The target is a thioesterase domain-containing protein from Bacillales.

Target sequence: MEPFTIRDFKQVANHNHPPPACDTHMNVTVQRAEHGKSTGIWSPDERFVNGNGVVMGGLLSGATDILMAYALASTLEDNQSFASVDLHTTFHRPIFPGNVTVNAEVDKLGKKMAYVTAELWQNDKKAASTVSSVFIQTNQQ

Starting minibinder sequence: GYTIEELEAMENPLNDRLVEVHMEYLEKAPNQPIDAPELRALRARFHVLSLEMHRLHRERKIAAGEISADDQ

Co-folded model of the target and the binder:
Amino acid sequence: MEPFTIRDFKQVANHNHPPPACDTHMNVTVQRAEHGKSTGIWSPDERFVNGNGVVMGGLLSGATDILMAYALASTLEDNQSFASVDLHTTFHRPIFPGNVTVNAEVDKLGKKMAYVTAELWQNDKKAASTVSSVFIQTNQQ
Amino acid sequence: GYTIEELEAMENPLNDRLVEVHMEYLEKAPNQPIDAPELRALRARFHVLSLEMHRLHRERKIAAGEISADDQ
């Protein structure tokens, strides 16, 4: 329950602050986040492989959720916060241990609700797409 | 087909409705079990609205040339 602020998220994306423990445990590294878009690398290893021999689908959703947070944070003010209301992931192809590119974008920024999307790519093939409604609060008044 | 501006104009009231439904959920949830019929109805309504938002966002991205109609 680490209360990262919007400023903290922006500083992580600029490589000026350590990421939350969740990023580290997931082996996710944000590379950049600005203007409502983020890019990062997810490096799942053998721990993430499920009983069917592929990286567990729920972890793909988690990796996209991480990058969506950085994309949204890049559009918000330091006195705001956010919480995902839903995540819907469509799985196109299995993925395996190794580097995965994750790209996220804020497609609609309302005052209290954002619509955010993300895609996962491995070996130049789209493996998953996620959409999310994210609730935004202003922490004053 | 609709223009980008027309699609954005349709998205705005959906966004407002998503906020309204979520705010009602937050107000009512502490006073009820998580599977209460009223809370289930609010979650179902939120889900329906978010699917329509997804459809409109996809249409707008296609109209803007950012994705192709063949992307799904």
């Amino acid at each position: 329950m680490e209360p990262f602020t919007i400023r903290d998220f922006k500083q992580v994306a600029n490589h000026n602050h350590p990421p939350p423990a969740c990023d580290t445990h997931m082996n996710v590294t944000v590379q950049r986040a600005e203007h409502g878009k983020s890019t990062g690398i997810w490096s799942p290893d053998e721990r993430f492989v499920n009983g069917n021999g592929v990286v567990m689908g729920g972890l793909l959703s988690g990796a996209t959720d991480i990058l969506m947070a950085y994309a949204l944070a890049s559009t918000l003010e330091d006195n705001q916060s956010f919480a995902s209301v839903d995540l819907h992931t469509t799985f196109h192809r299995p993925i395996f241990p190794g580097n995965v590119t994750v790209n996220a974008e804020v497609d609609k920024l309302g005052k209290k609700m954002a619509y955010v999307t993300a895609e996962l790519w491995q070996n130049d093939k789209k493996a998953a797409s996620t959409v999310s409604s994210v609730f935004i609060q202003t922490n004053q008044q | 087909g609709y223009t980008i501006e027309e699609l954005e104009a349709m998205e705005n009231p959906l966004n407002d409705r998503l906020v309204e439904v979520h705010m009602e959920y937050l107000e009512k949830a502490p006073n009820q079990p998580i599977d209460a019929p009223e809370l289930r109805a609010l979650r179902a309504r939120f889900h329906v609205l978010s699917l329509e938002m997804h459809r409109l966002h996809r249409e707008r991205k296609i109209a803007a040339g950012e994705i192709s109609a063949d992307d799904q």

All structures and outcomes described here are predicted by a model, and none has been measured in an experiment.

The first variant carries N12D in helix 1 of the binder, where the asparagine forms a hydrogen bond with the target's K108. By the model, it is about as likely to bind as its parent, the starting design. D12 meets the same lysine through a salt bridge. One polar contact has replaced another, and the added charge may bring little because water competes for both partners. The parent keeps N12.

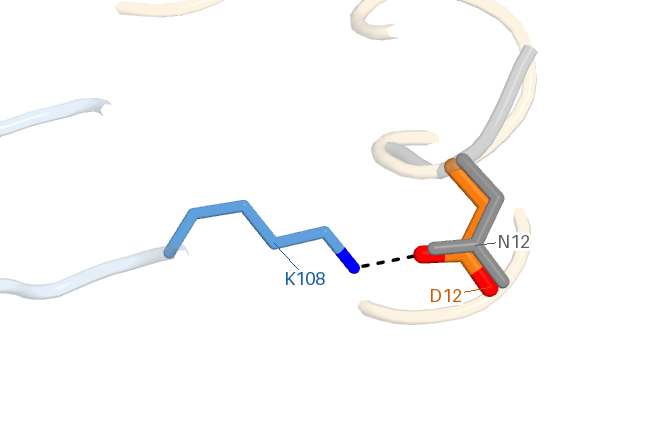
N12D beside the target's K108, with the old side chain in gray, the new one in orange and target residues in blue. In every panel, a dashed line is a polar contact in that particular model; the discussion ignores those that don't recur across predictions.

N15D makes the same exchange one turn along the helix, at an asparagine that hydrogen bonds to the backbone of the target's M113. This substitution is expected to help a great deal. D15 forms hydrogen bonds with the backbone of the target's K111 and with Y115, and also rests against that tyrosine.

The changes extend well beyond position 15. The binder's L18 gains contact with Y115, S50 a hydrogen bond to S133, and L51 contact with H88, while V19 leaves M113 and H54 loses its hydrogen bond to Y115. Since both helices are affected, the gain may come from a better seating of the whole binder more than from any single bond. This variant becomes the parent.

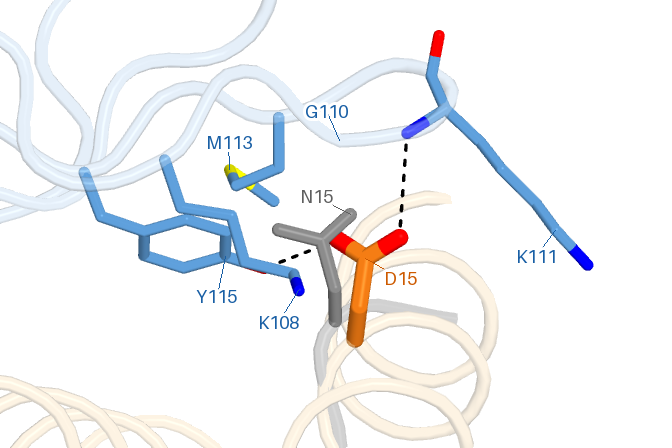
N15D with the target's K108, G110, K111, M113 and Y115.

In helix 2, R60N replaces an arginine that hydrogen bonds to the backbone of the target's D107. The model rates the variant less likely to bind. N60 makes no lasting contact with the target, probably because asparagine is too short to span the gap that arginine crosses. R60 stays.

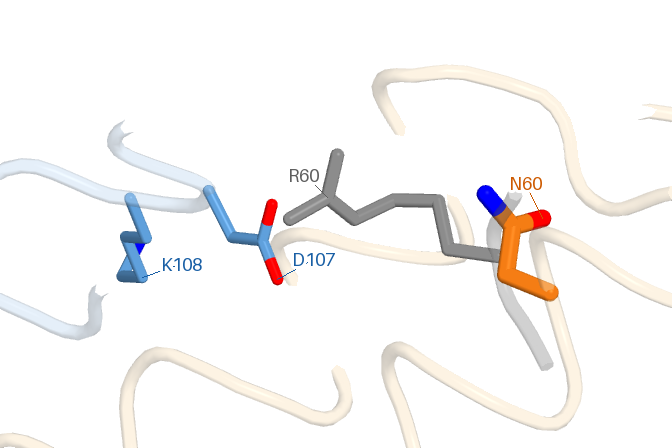
R60N with the target's D107 and K108.

A63V enlarges a helix 2 residue of the binder that has no regular partner on the target. The predicted effect is neutral. Valine finds no partner either, so its extra nonpolar surface presumably has nothing to bury itself against. The parent is unchanged.

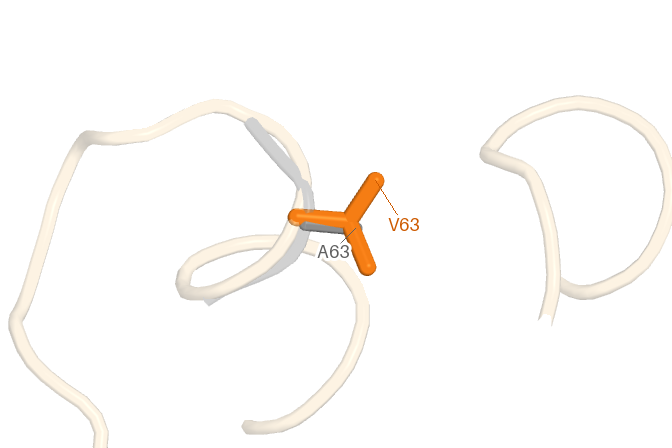
A63V, with no target residue near enough to be drawn.

D15L puts a hydrophobic side chain in place of the binder aspartate that bonds to the target's Y115 and the backbone of K111. It is expected to hurt badly. L15 lies against M113 and makes neither hydrogen bond. The binder's L18 loses Y115, H22 loses M113 and L51 loses H88. Meanwhile, contacts seen in the starting design return: V19 with M113, the H54 hydrogen bond to Y115, and a salt bridge from K61 to E105.

This partial reversal suggests that a bulky nonpolar group at position 15 disturbs the seating that aspartate allows. D15 is retained.

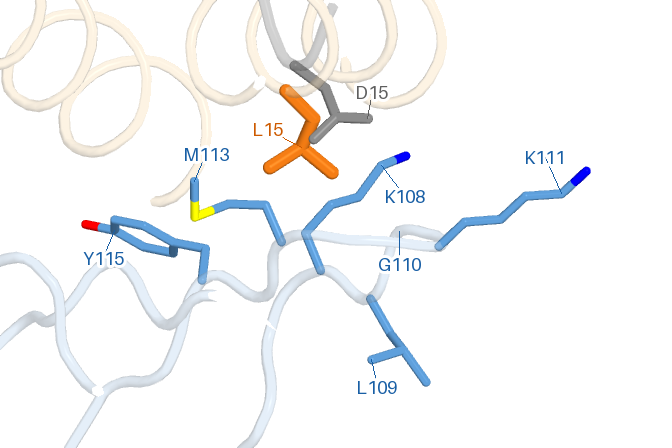
D15L with the target's K108, L109, G110, K111, M113 and Y115.

The next substitution, H57L, falls in helix 2, where the histidine sits against the target's D107, K108 and Y115. The variant is more likely to bind, by the model. Leucine touches the same residues. Nearby, the binder's K61 comes to rest against D107 and R60 draws close to the like-charged K108, while farther away H22 loses contact with M113.

Although D107 and K108 end in charged groups, their carbon atoms and the ring of Y115 can offer a partly nonpolar surface. Leucine probably fits it better than histidine does, and has no polar ring nitrogens to strip of water. This variant, carrying both N15D and H57L, is the new parent.

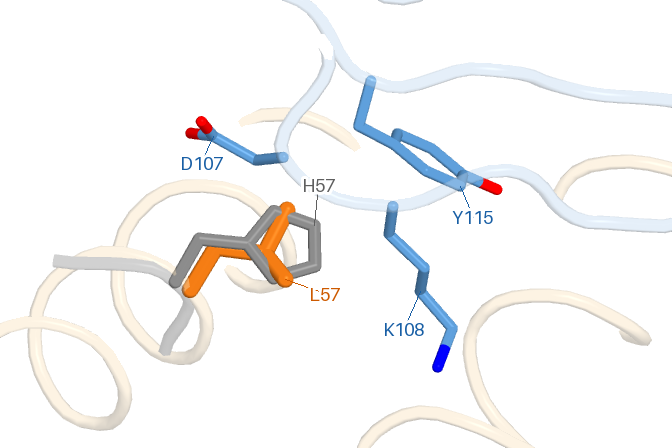
H57L with the target's D107, K108 and Y115.

L57G removes the binder side chain that now covers the target's D107, K108 and Y115. Binding becomes less likely in the model. Glycine only grazes D107, and the binder's M53 loses its contact with K108. R60 moves away from that lysine. In helix 1, D15 gains contact with G110 and a hydrogen bond to the K111 backbone, while E11 approaches the like-charged D107. The likely cost is the uncovered patch, perhaps compounded by glycine's tendency to loosen a helix. The parent keeps its leucine.

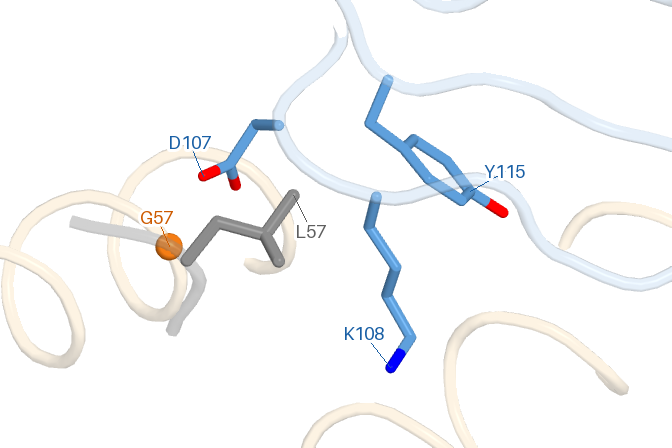
L57G with the target's D107, K108 and Y115.

E11K reverses the charge of a helix 1 glutamate that lies along the target's K108 and forms a salt bridge with it. The reversal is expected to hurt. K11 still touches K108, but the salt bridge is gone. The binder's R60 loses its hydrogen bond to the D107 backbone and withdraws from K108, and K61 no longer rests against D107. New contacts from D15 to K108 and from H22 to M113 apparently do not compensate. The simplest inference is that the target's lysine favors an acidic neighbor here, and E11 remains.

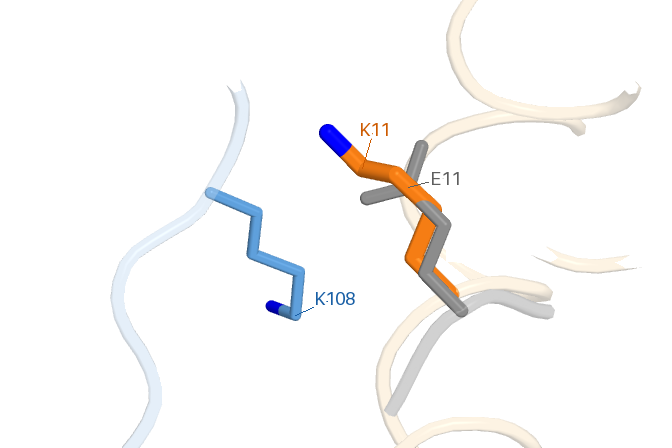
E11K beside the target's K108.

At the binder's C-terminus, Q72H changes a glutamine that only brushes the target's H92 and K126. The model finds it no more or less likely to bind. H72 settles against H92, and its backbone forms a hydrogen bond with K126. These added contacts may count for little because a loose chain end must give up its mobility to make them. The substitution is not carried forward.

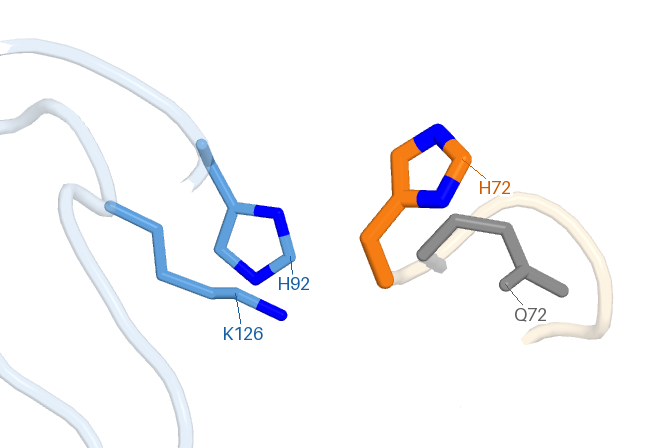
Q72H with the target's H92 and K126.

L57F sets an aromatic ring in place of the binder leucine that contacts the target's D107, K108 and Y115. This variant is less likely to bind than the parent, according to the model. Phenylalanine reaches the same residues, but its neighbors shift: M53 loses K108, R60 moves away from it, and K61 no longer lies against D107. Farther off, H22 gains contact with M113 and Q72 with H92.

The ring may be too large or too flat to share the site with the adjacent side chains. With histidine, glycine and phenylalanine all predicted to do worse than leucine, the position seems to select for shape as well as hydrophobicity. L57 stays.

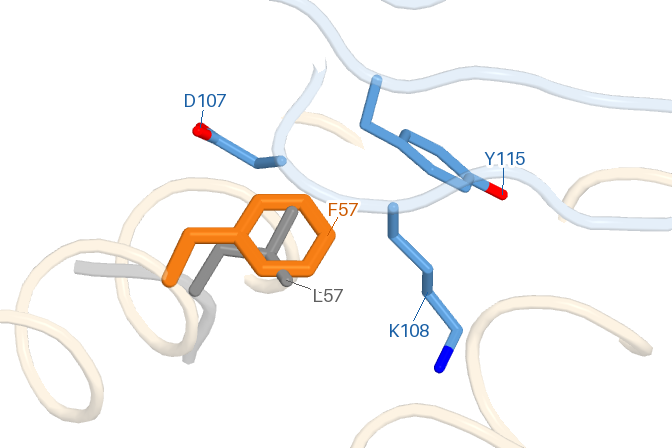
L57F with the target's D107, K108 and Y115.

L26M alters a helix 1 leucine that leans on the target's F135. It is expected neither to help nor to hurt. Methionine keeps the contact, which suggests that either nonpolar side chain can cover this part of the ring. The parent retains L26.

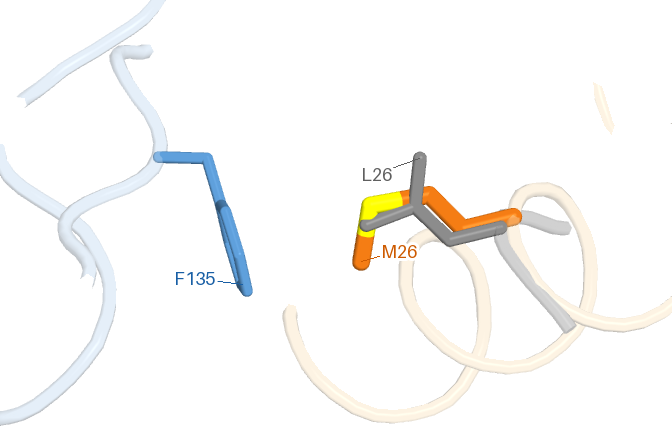
L26M beside the target's F135.

One turn earlier, H22R replaces a binder histidine in contact with the target's V85 and F135. The predicted likelihood of binding is about the same. Arginine lies against both residues, perhaps using its carbon chain while leaving its charge toward water. H22 is kept.

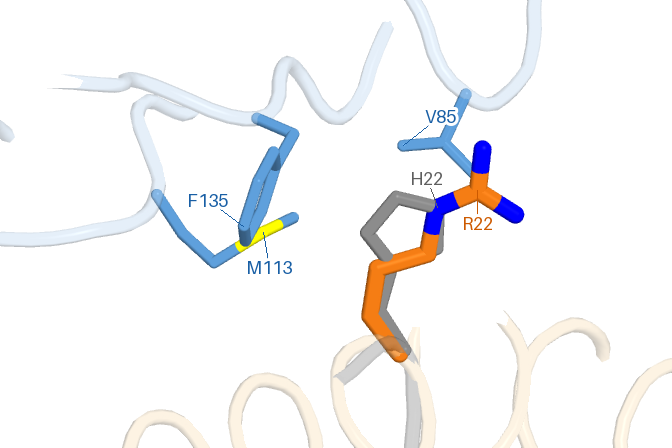
H22R with the target's V85, M113 and F135.

K61Y exchanges a helix 2 lysine that rests against the target's D107, forms a salt bridge with it and hydrogen bonds to T117. By the model, the variant is far less likely to bind. It cannot be placed on the target with confidence, so no new contacts can be described. Tyrosine lacks the charge needed for the salt bridge, and its rigid ring may fit poorly where a flexible lysine reaches, but these explanations cannot be separated. K61 remains in the parent.

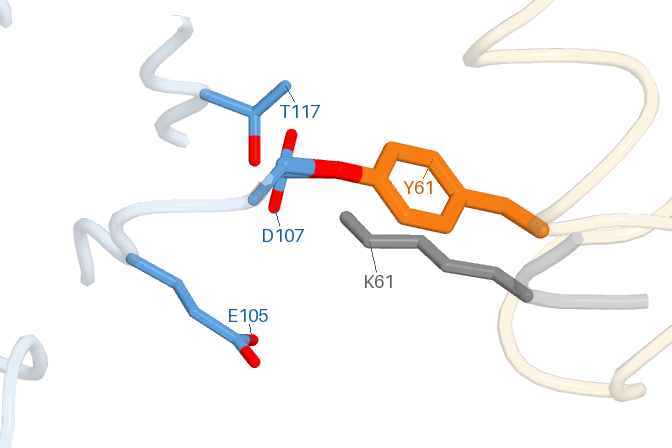
K61Y with the target's E105, D107 and T117.

E11P introduces proline in place of the binder glutamate that lies beside the target's K108 and pairs with its charge. The substitution is expected to hurt. P11 has no persistent contact with the target. The binder also loses the N12 hydrogen bond to K108, the M53 contact with K108 and the close fit of K61 against D107, although H22 gains M113.

Proline and lysine both remove the salt bridge at position 11, which makes that loss a plausible common cause. Proline may also distort the backbone in this part of helix 1. The glutamate is retained.

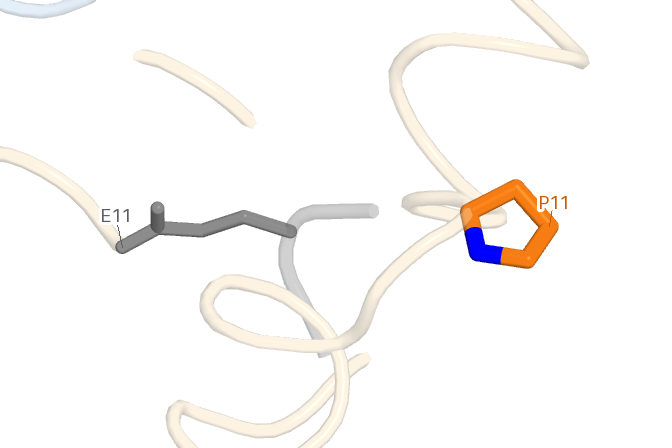
E11P, shown with the old binder laid onto the new pose and no target residue near enough to be drawn.

H22N shortens the binder side chain that meets the target's V85 and F135. The model's assessment is essentially unchanged, even though asparagine makes only glancing contact with them. As histidine, arginine and asparagine all fare alike, close packing at position 22 probably contributes little. The parent stays as it is.

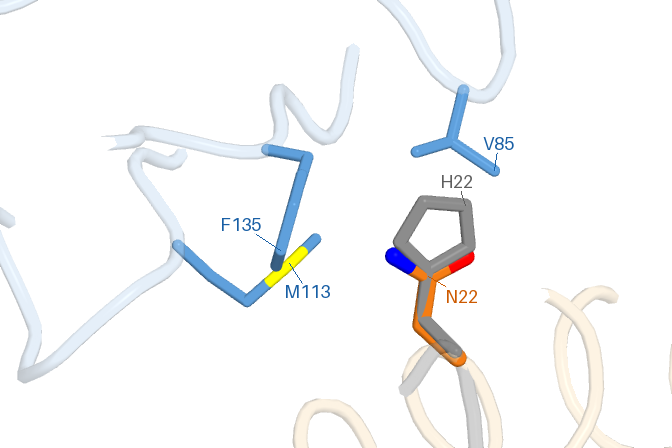
H22N with the target's V85, M113 and F135.

D15G removes the binder's aspartate side chain, which in the current parent rests against the target's Y115 and hydrogen bonds to it. The variant is about as likely to bind as the parent, by the model. G15 scarcely reaches Y115, and the binder's H22 gains contact with M113.

The aspartate's charge and hydrogen bond therefore seem dispensable, at least with L57 present. Glycine may simply leave room for a favorable seating that leucine obstructs. Size cannot be the whole explanation, however, because asparagine is close to aspartate in size and was predicted to do far worse in the earlier H57 background. The contacts do not fully account for this pattern. D15 is kept.

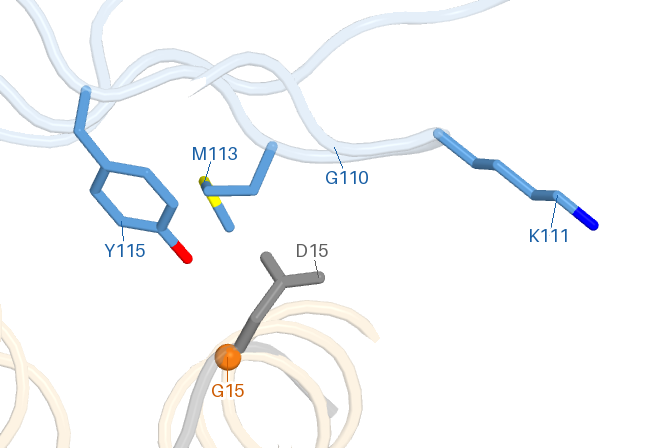
D15G with the target's G110, K111, M113 and Y115.

The best design overall carries N15D and H57L, and the model considers it far more likely to bind than the starting design, with a confidently predicted interface.

Final minibinder sequence: GYTIEELEAMENPLDDRLVEVHMEYLEKAPNQPIDAPELRALRARFHVLSLEMHRLLRERKIAAGEISADDQ

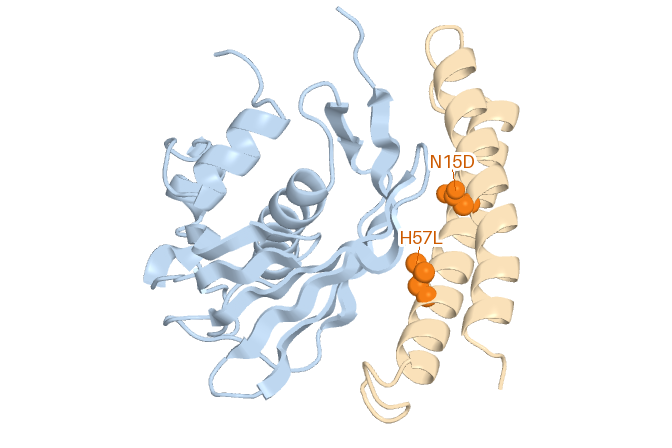
The whole final complex, with the target in pale blue, the binder in pale orange and the side chains that differ from the start as orange spheres.

The predictions favor a binder that covers the target's strand surface around D107, K108 and Y115 with a close-fitting nonpolar side chain flanked by suitable charges. Binder position 57 does best with leucine, ahead of glycine or the rings of histidine and phenylalanine. Position 61 favors lysine, which reaches D107 and T117, and tyrosine there is strongly disfavored. Position 60 prefers the reach of arginine over asparagine for contact with the D107 backbone. Position 11 favors glutamate opposite K108, so lysine and proline are best avoided. At position 15, beside Y115, the model accepts aspartate or glycine and strongly disfavors asparagine and leucine.

The rest of the modelled interface includes the binder's L18 and M53 on Y115, V19 and F46 on M113, M23 on F135, L51 on H88, and hydrogen bonds from S50 and H54 to S133. None of these positions was varied, so their individual importance is unknown. Positions 12, 22 and 26 tolerate the alternatives tried, and the peripheral substitutions at 63 and 72 bring no predicted gain.